Designing a nanobody against a DUF2945 domain-containing protein

The target is a DUF2945 domain-containing protein from Actinomadura bangladeshensis.

Target sequence: MEQFSVGDHVRWNSEAGYVEGVIIKKHTKDVEYKGHMRRCSKDDPQYEIQSDKTDHVAMHKGKALTKL

Starting nanobody, numbered sequentially rather than by an antibody scheme: QVQLQESGGGLVQAGGSLRLSCAASGRAANSKAMGWFRKAPGKEREFVAAIIWDVDVIYYADSVKGRFAFSRDNAKNTVYLQMNSLKPEDTAVYYCVAKLSKGPIRNPYSKDYYWGQGTQVTVSS

Predicted complex (target, then binder):
């Protein structure tokens, strides 16, 4: 159950291959994101990540992320 | 026309401290992110620390985390890098950078950065 902090540089797999970004927010309570409810808890948070290469913000659980 | 002006470099003994400053003007004053890279002899440019303005997120390279502190003075369009517990391996030219487009400062080969002229930091043993 690896957890991350705001400011961590992380990588995840996408359909386009590995992408990298910086964590800008940690959600520990359920949140509506881009029209969809996302289940979040202190034990299983989700993270907003600002992409390194674009203005895209992604949302992922910690298990999808690798700290760089 | 200088858009990023670094200052504060110098010679310091190991264990000592220095504070770098970078004042932004012109287009760089409207950047989306600002940060620092460094280049040591025989090494590639290395990310040090940066801020993403709109989300107010500051982040560091692992090699400096806990020793360096990034801060800002919005009234002066200036960012600072407080460097404590300096080591000989911190010896490098330190460059201030600004990014006008969205996204973090991390990739030293990005073509989206404005670069300062650099300031030399030398840490003697």

All structures and outcomes below are computed predictions, plausible but not confirmed by measurement.

1. The binder's valine 55 changes to tyrosine, isoleucine 58 to threonine and proline 104 to isoleucine. In CDR2, Val55 rests against target Ile24 and Ile58 grazes target Gly7; in CDR3, Pro104 lies on target Val22, Ser51 and Asp52. Predicted binding is improved, and this variant becomes the incumbent, the design that further mutations build on. Tyr55 and Thr58 keep the same partners, binder Ile52 gains contact with target Gln50, and Ile104 touches target Val22 while hydrogen bonding to Asp52, backbone to backbone. Proline lacks a backbone NH, so replacing it may permit that bond, though no single mutation can be credited.

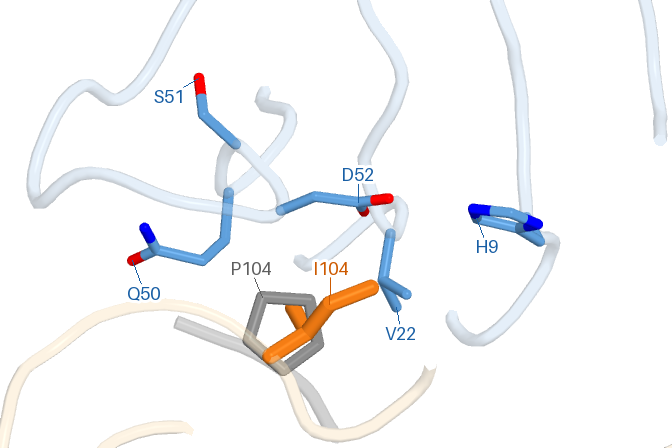
Proline 104 (gray) to isoleucine (orange), with target His9, Val22, Gln50, Ser51 and Asp52 in blue. Only one of the repeated predictions is pictured each time, with dashes for its possible hydrogen bonds; the text follows the consensus of the predictions, so the two can differ.

2. Binder tyrosine 59 goes to phenylalanine and asparagine 107 to tryptophan. Tyr59, in CDR2, covers target Gly7 and Val22, while Asn107, in CDR3, has no stable partner. Predicted binding is reduced. Phe59 keeps both contacts and Trp107 adds a hydrogen bond to target Asp52, so the contacts do not explain the loss.

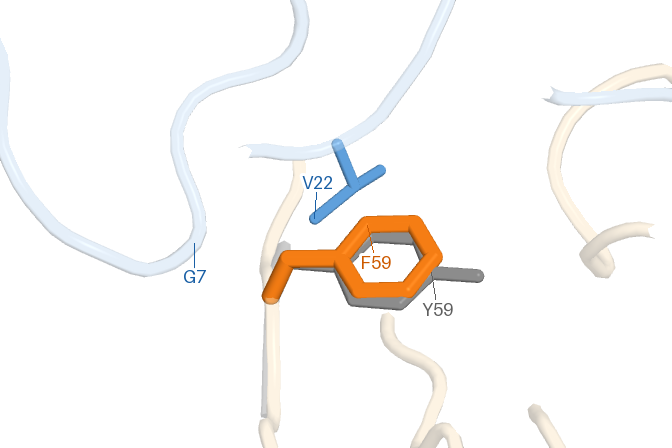
Tyrosine 59 to phenylalanine, beside target Gly7 and Val22.

3. Three mutations fall in CDR3: glycine 103 to tyrosine, isoleucine 104 to leucine and arginine 106 to threonine. Gly103 skims target Gln50, Ser51, Asp52 and Thr54, Ile104 holds target Val22 and Asp52, and Arg106 leans on and hydrogen bonds to target His9. Predicted binding is greatly reduced. The binder cannot be placed reliably, perhaps because tyrosine crowds the target loop or the His9 bond is lost.

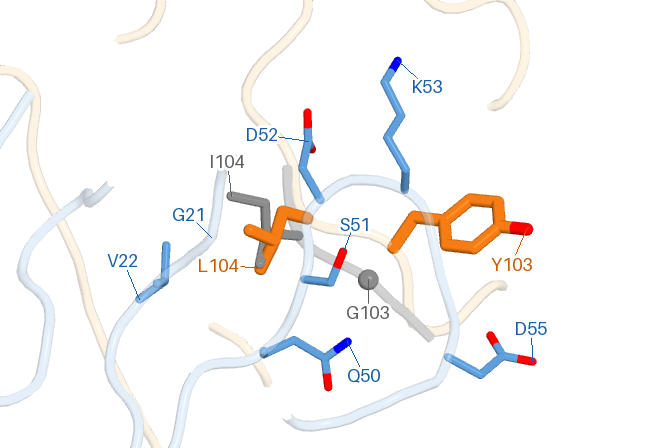
Isoleucine 104 to leucine and glycine 103 to tyrosine, near target Val22, Gln50 and Asp52.

4. This variant takes binder isoleucine 52 to valine, tyrosine 59 to phenylalanine and arginine 106 to glutamine. On the target, the isoleucine touches Val22 and Gln50, the tyrosine Gly7 and Val22, and the arginine His9. The result is sharply reduced predicted binding, with no dependable bound arrangement. Trimming three contacting side chains together may remove too much support.

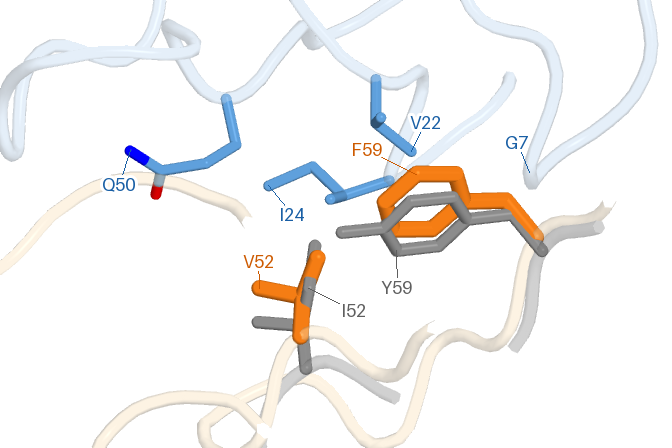
Tyrosine 59 to phenylalanine and isoleucine 52 to valine, with target Gly7, Val22, Ile24 and Gln50.

5. The binder's tyrosine 59 changes to leucine, glycine 103 to asparagine and arginine 106 to lysine. The originals meet, respectively, target Gly7 and Val22, the stretch around Asp52 (lightly), and His9. Predicted binding is strongly reduced, and the modelled complex is uncertain. Lysine keeps the positive charge, so charge at 106 appears insufficient to carry this combination.

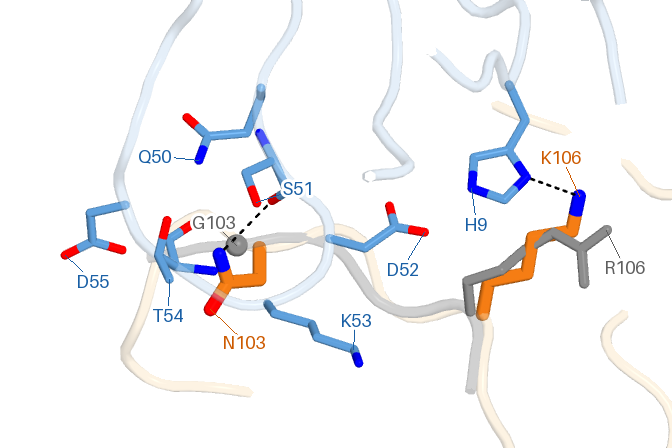
Glycine 103 to asparagine and arginine 106 to lysine, with target His9 and Gln50 through Asp55.

6. Next come binder tyrosine 59 to methionine, lysine 102 to leucine and arginine 106 to glutamine. Lys102, in CDR3, lies against target Asp55; the other two meet target Gly7, Val22 and His9. Predicted binding is much reduced, leaving no trustworthy contacts to inspect. Removing two positive charges near an acidic target loop is a plausible cause.

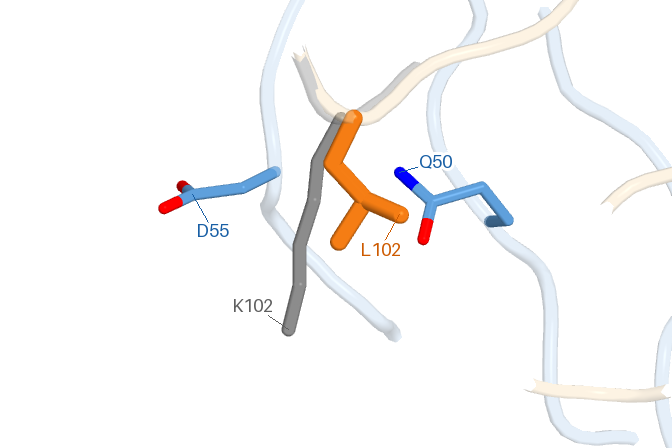
Lysine 102 to leucine, near target Gln50 and Asp55.

7. In CDR3, lysine 102 goes to asparagine and isoleucine 104 to lysine. The former touches target Asp55, the latter target Val22 and Asp52. Predicted binding is severely reduced, and no clear placement emerges. Net charge is preserved, but moving it from beside an aspartate toward a nonpolar valine may suit neither site.

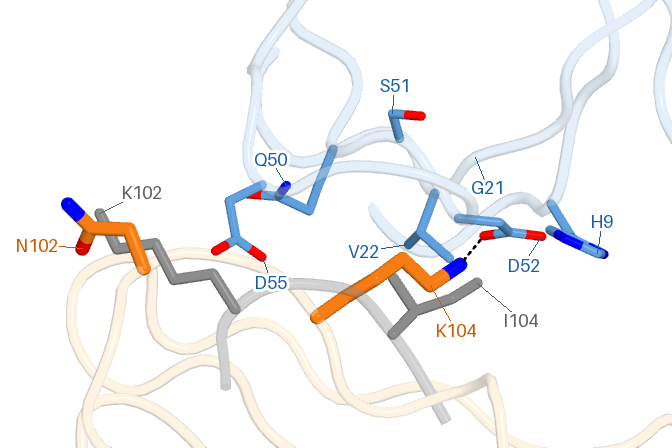
Isoleucine 104 to lysine and lysine 102 to asparagine, near target Val22, Asp52 and Asp55.

8. Binder isoleucine 52 changes to phenylalanine, isoleucine 104 to phenylalanine and arginine 106 to proline. Between them, these residues contact target Val22, Gln50, Asp52 and His9. The variant shows greatly reduced predicted binding and no reliable fit. The rings may be too bulky, and proline cannot supply arginine's side-chain hydrogen bond.

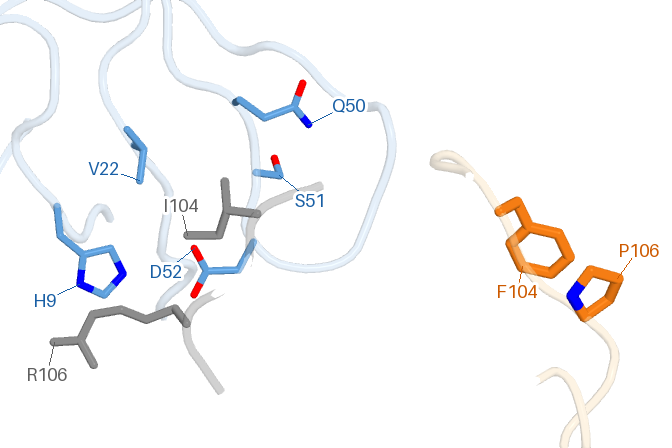
Isoleucine 104 to phenylalanine and arginine 106 to proline, overlaid on the incumbent's pose near target His9, Val22 and Asp52.

9. The binder mutations are tyrosine 55 to leucine, valine 57 to tryptophan and glycine 103 to serine. Tyr55 and Val57 share target Ile24, Val57 also reaches target Val6, and Gly103 brushes the target's Asp52 region. Predicted binding is heavily reduced. With no credible complex, one can only suspect that tryptophan overfills a small hydrophobic patch or that serine restricts CDR3.

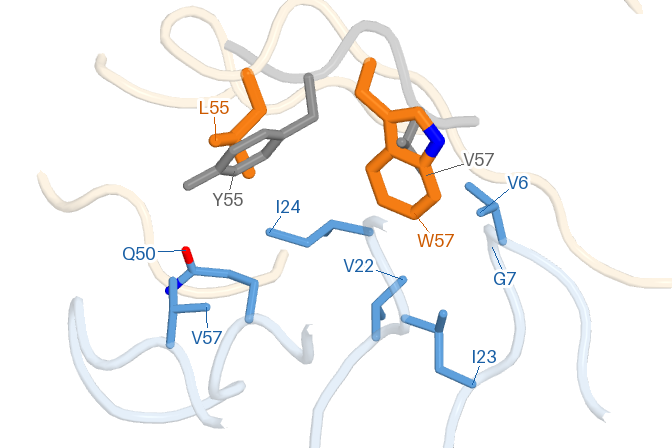
Valine 57 to tryptophan and tyrosine 55 to leucine, near target Val6, Val22 and Ile24.

10. In CDR2, tyrosine 55 goes to proline and tyrosine 59 to phenylalanine. The first sits on target Ile24, the second on target Gly7 and Val22. Here predicted binding is reduced, and the binder's position is unresolved. Proline may distort the loop, although the missing hydroxyl at 59 could also matter.

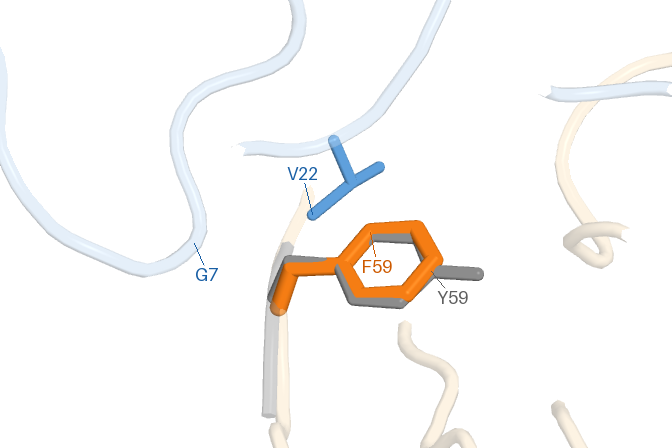
Tyrosine 59 to phenylalanine, with target Gly7 and Val22.

11. Binder tyrosine 59 changes to methionine and asparagine 107 to aspartate. Only the tyrosine has steady target partners, Gly7 and Val22. The pair gives reduced predicted binding. Met59 retains those partners and Asp107 finds none, but binder Ile52 loses target Val22 and Gln50. The tyrosine may help seat the neighbouring part of CDR2.

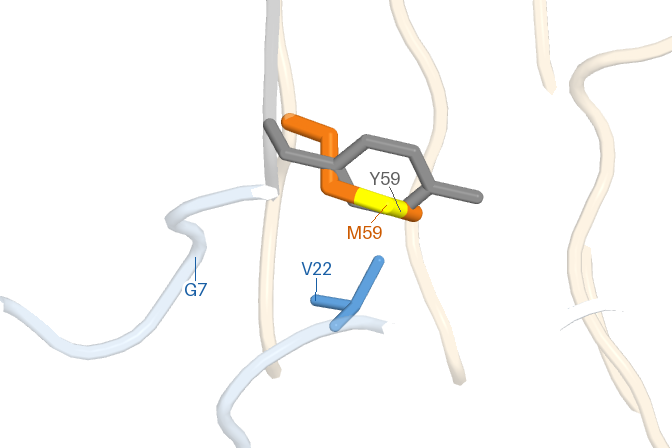
Tyrosine 59 to methionine, beside target Gly7 and Val22.

12. This variant takes binder tyrosine 59 to aspartate, lysine 102 to arginine and arginine 106 to glutamine. Their target partners are Gly7 and Val22, Asp55, and His9, respectively. Predicted binding is sharply reduced, without a convincing bound structure. A carboxylate against target Val22 is probably costly, as may be the loss of Arg106.

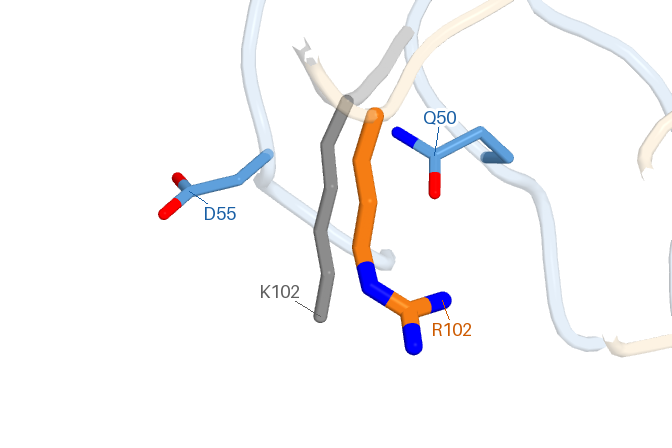
Lysine 102 to arginine, overlaid on the incumbent's pose near target Gln50 and Asp55.

13. Serine 31 goes to alanine in CDR1, with leucine 100 to aspartate and asparagine 107 to aspartate in CDR3. None consistently touches the target. Predicted binding is improved, and all three pass into the incumbent. The new residues also lack steady contacts, but binder Lys102 now reaches target Thr54, suggesting an indirect effect on loop shape. Asp107 also appears in variant 11, so it does not guarantee a gain.

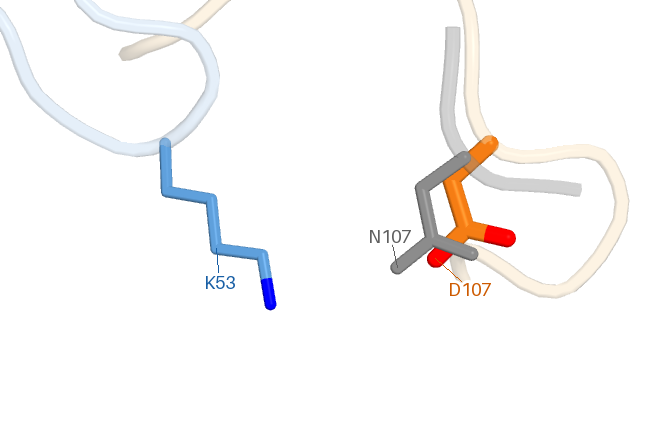
Asparagine 107 to aspartate, with target Lys53.

14. The binder's isoleucine 52 changes to glutamate and lysine 102 to threonine. Ile52 rests on target Val22 and Gln50, Lys102 on target Thr54 and Asp55. Against the new incumbent, predicted binding is greatly reduced. No placement is secure; likely liabilities are a charge on a nonpolar surface and a shorter, neutral residue facing target Asp55.

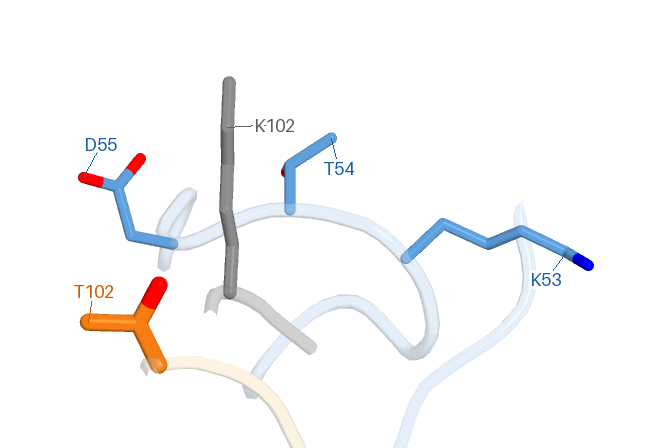
Lysine 102 to threonine, near target Lys53, Thr54 and Asp55.

15. Binder isoleucine 52 goes to valine, glycine 103 to alanine and isoleucine 104 to leucine. Both isoleucines touch target Val22, and Ile52 also target Gln50; Gly103 and Ile104 make backbone hydrogen bonds to target Thr54 and Asp52, respectively. Predicted binding is reduced. Val52 trades target Val22 for Ile24, Ala103 hydrogen bonds to target Asp55, and Leu104 spreads wider, adding a backbone bond to target Ser51. However, binder Tyr59 loses target Gly7 and binder Lys102 loses target Thr54, so the rearrangement may cost more than it supplies.

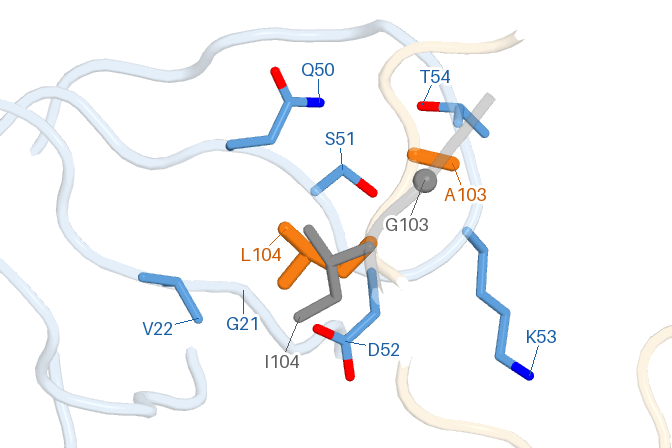
Isoleucine 104 to leucine and glycine 103 to alanine, with target Gly21, Val22 and Gln50 through Thr54.

16. The binder mutations are tyrosine 55 to methionine and isoleucine 104 to leucine. Tyr55 contacts target Ile24, and Ile104 target Val22 and Asp52. Reduced predicted binding follows. Those contacts survive, Leu104 adds target Gln50 and Ser51, and binder Arg106 forms a salt bridge with target Asp52. Yet binder Ile52 leaves target Val22 and binder Lys102 leaves target Thr54, again suggesting a less favorable seating.

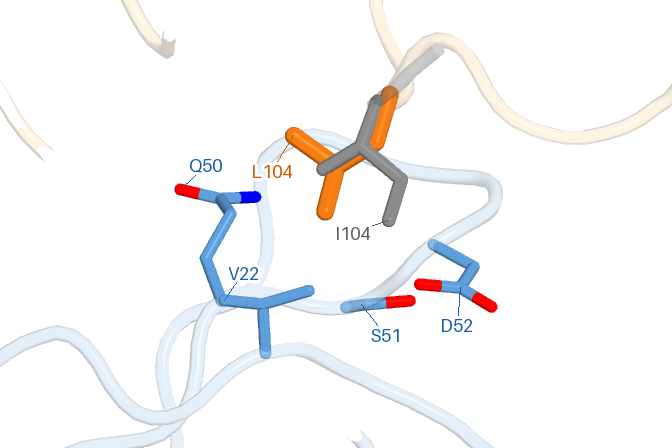
Isoleucine 104 to leucine, with target Val22, Gln50, Ser51 and Asp52.

17. In CDR2, tryptophan 53 changes to lysine and aspartate 54 to leucine. Neither has a lasting target contact. Predicted binding is improved, making this variant the incumbent. The replacements have no steady partners either, so contacts leave the gain unexplained.

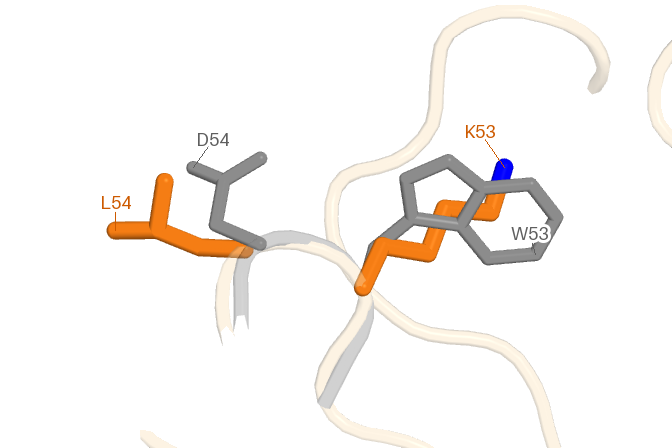
Tryptophan 53 to lysine and aspartate 54 to leucine, with no target residue near enough to draw.

18. Binder valine 57 goes to histidine, glycine 103 to tyrosine and isoleucine 104 to tyrosine. Val57 meets target Val6 and Ile24, Gly103 skims target Gln50 through Asp55, and Ile104 touches and hydrogen bonds to target Asp52. Predicted binding is strongly reduced, with no well-defined complex. Three larger rings may simply not fit.

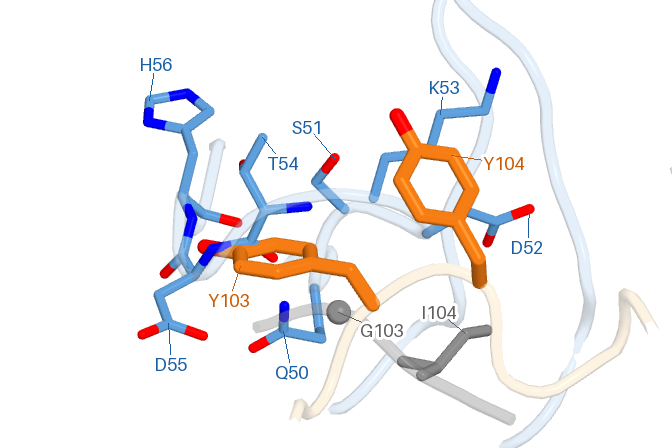
Glycine 103 to tyrosine and isoleucine 104 to tyrosine, overlaid on the incumbent's pose beside target Gln50 through His56.

The best design is variant 17, which also carries the mutations of variants 1 and 13. Its predicted binding is greatly improved over the start, and its interface is modelled with moderate confidence.

Final sequence: QVQLQESGGGLVQAGGSLRLSCAASGRAANAKAMGWFRKAPGKEREFVAAIIKLYDVTYYADSVKGRFAFSRDNAKNTVYLQMNSLKPEDTAVYYCVAKDSKGIIRDPYSKDYYWGQGTQVTVSS

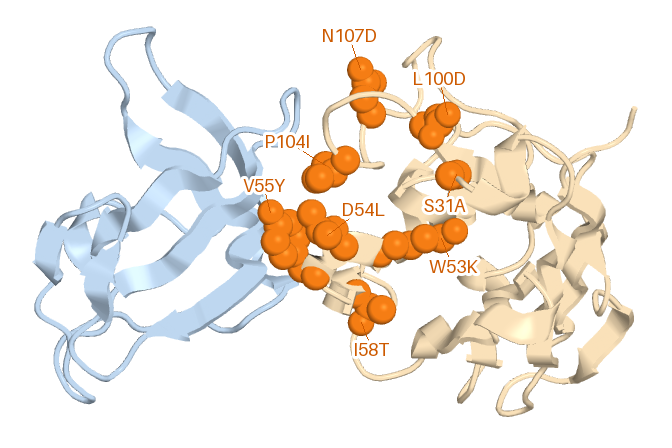
The final complex, with the target pale blue, the binder pale orange and side chains that differ from the start as orange spheres.

In CDR2, the predictions favor branched aliphatic residues and tyrosines against a largely nonpolar target surface: Ile52 on target Val22 and Gln50, Tyr55 on target Ile24, Val57 on target Val6 and Ile24, and Tyr59 on target Gly7 and Val22. In CDR3, they favor a long, positive Lys102 beside target Thr54 and Asp55, a minimal Gly103, Ile104 with its backbone bond to target Asp52, and Arg106 hydrogen bonded to target His9.

Because mutations always come in groups, each preference is an inference. The predictions argue against added bulk at binder positions 57 and 103, charges at 52, 59 or 104, leucine or aromatic rings at 104, and replacing Lys102 or Arg106. Once these contacts are in place, they favor leaving them intact and varying the loop residues that have no steady contact with the target.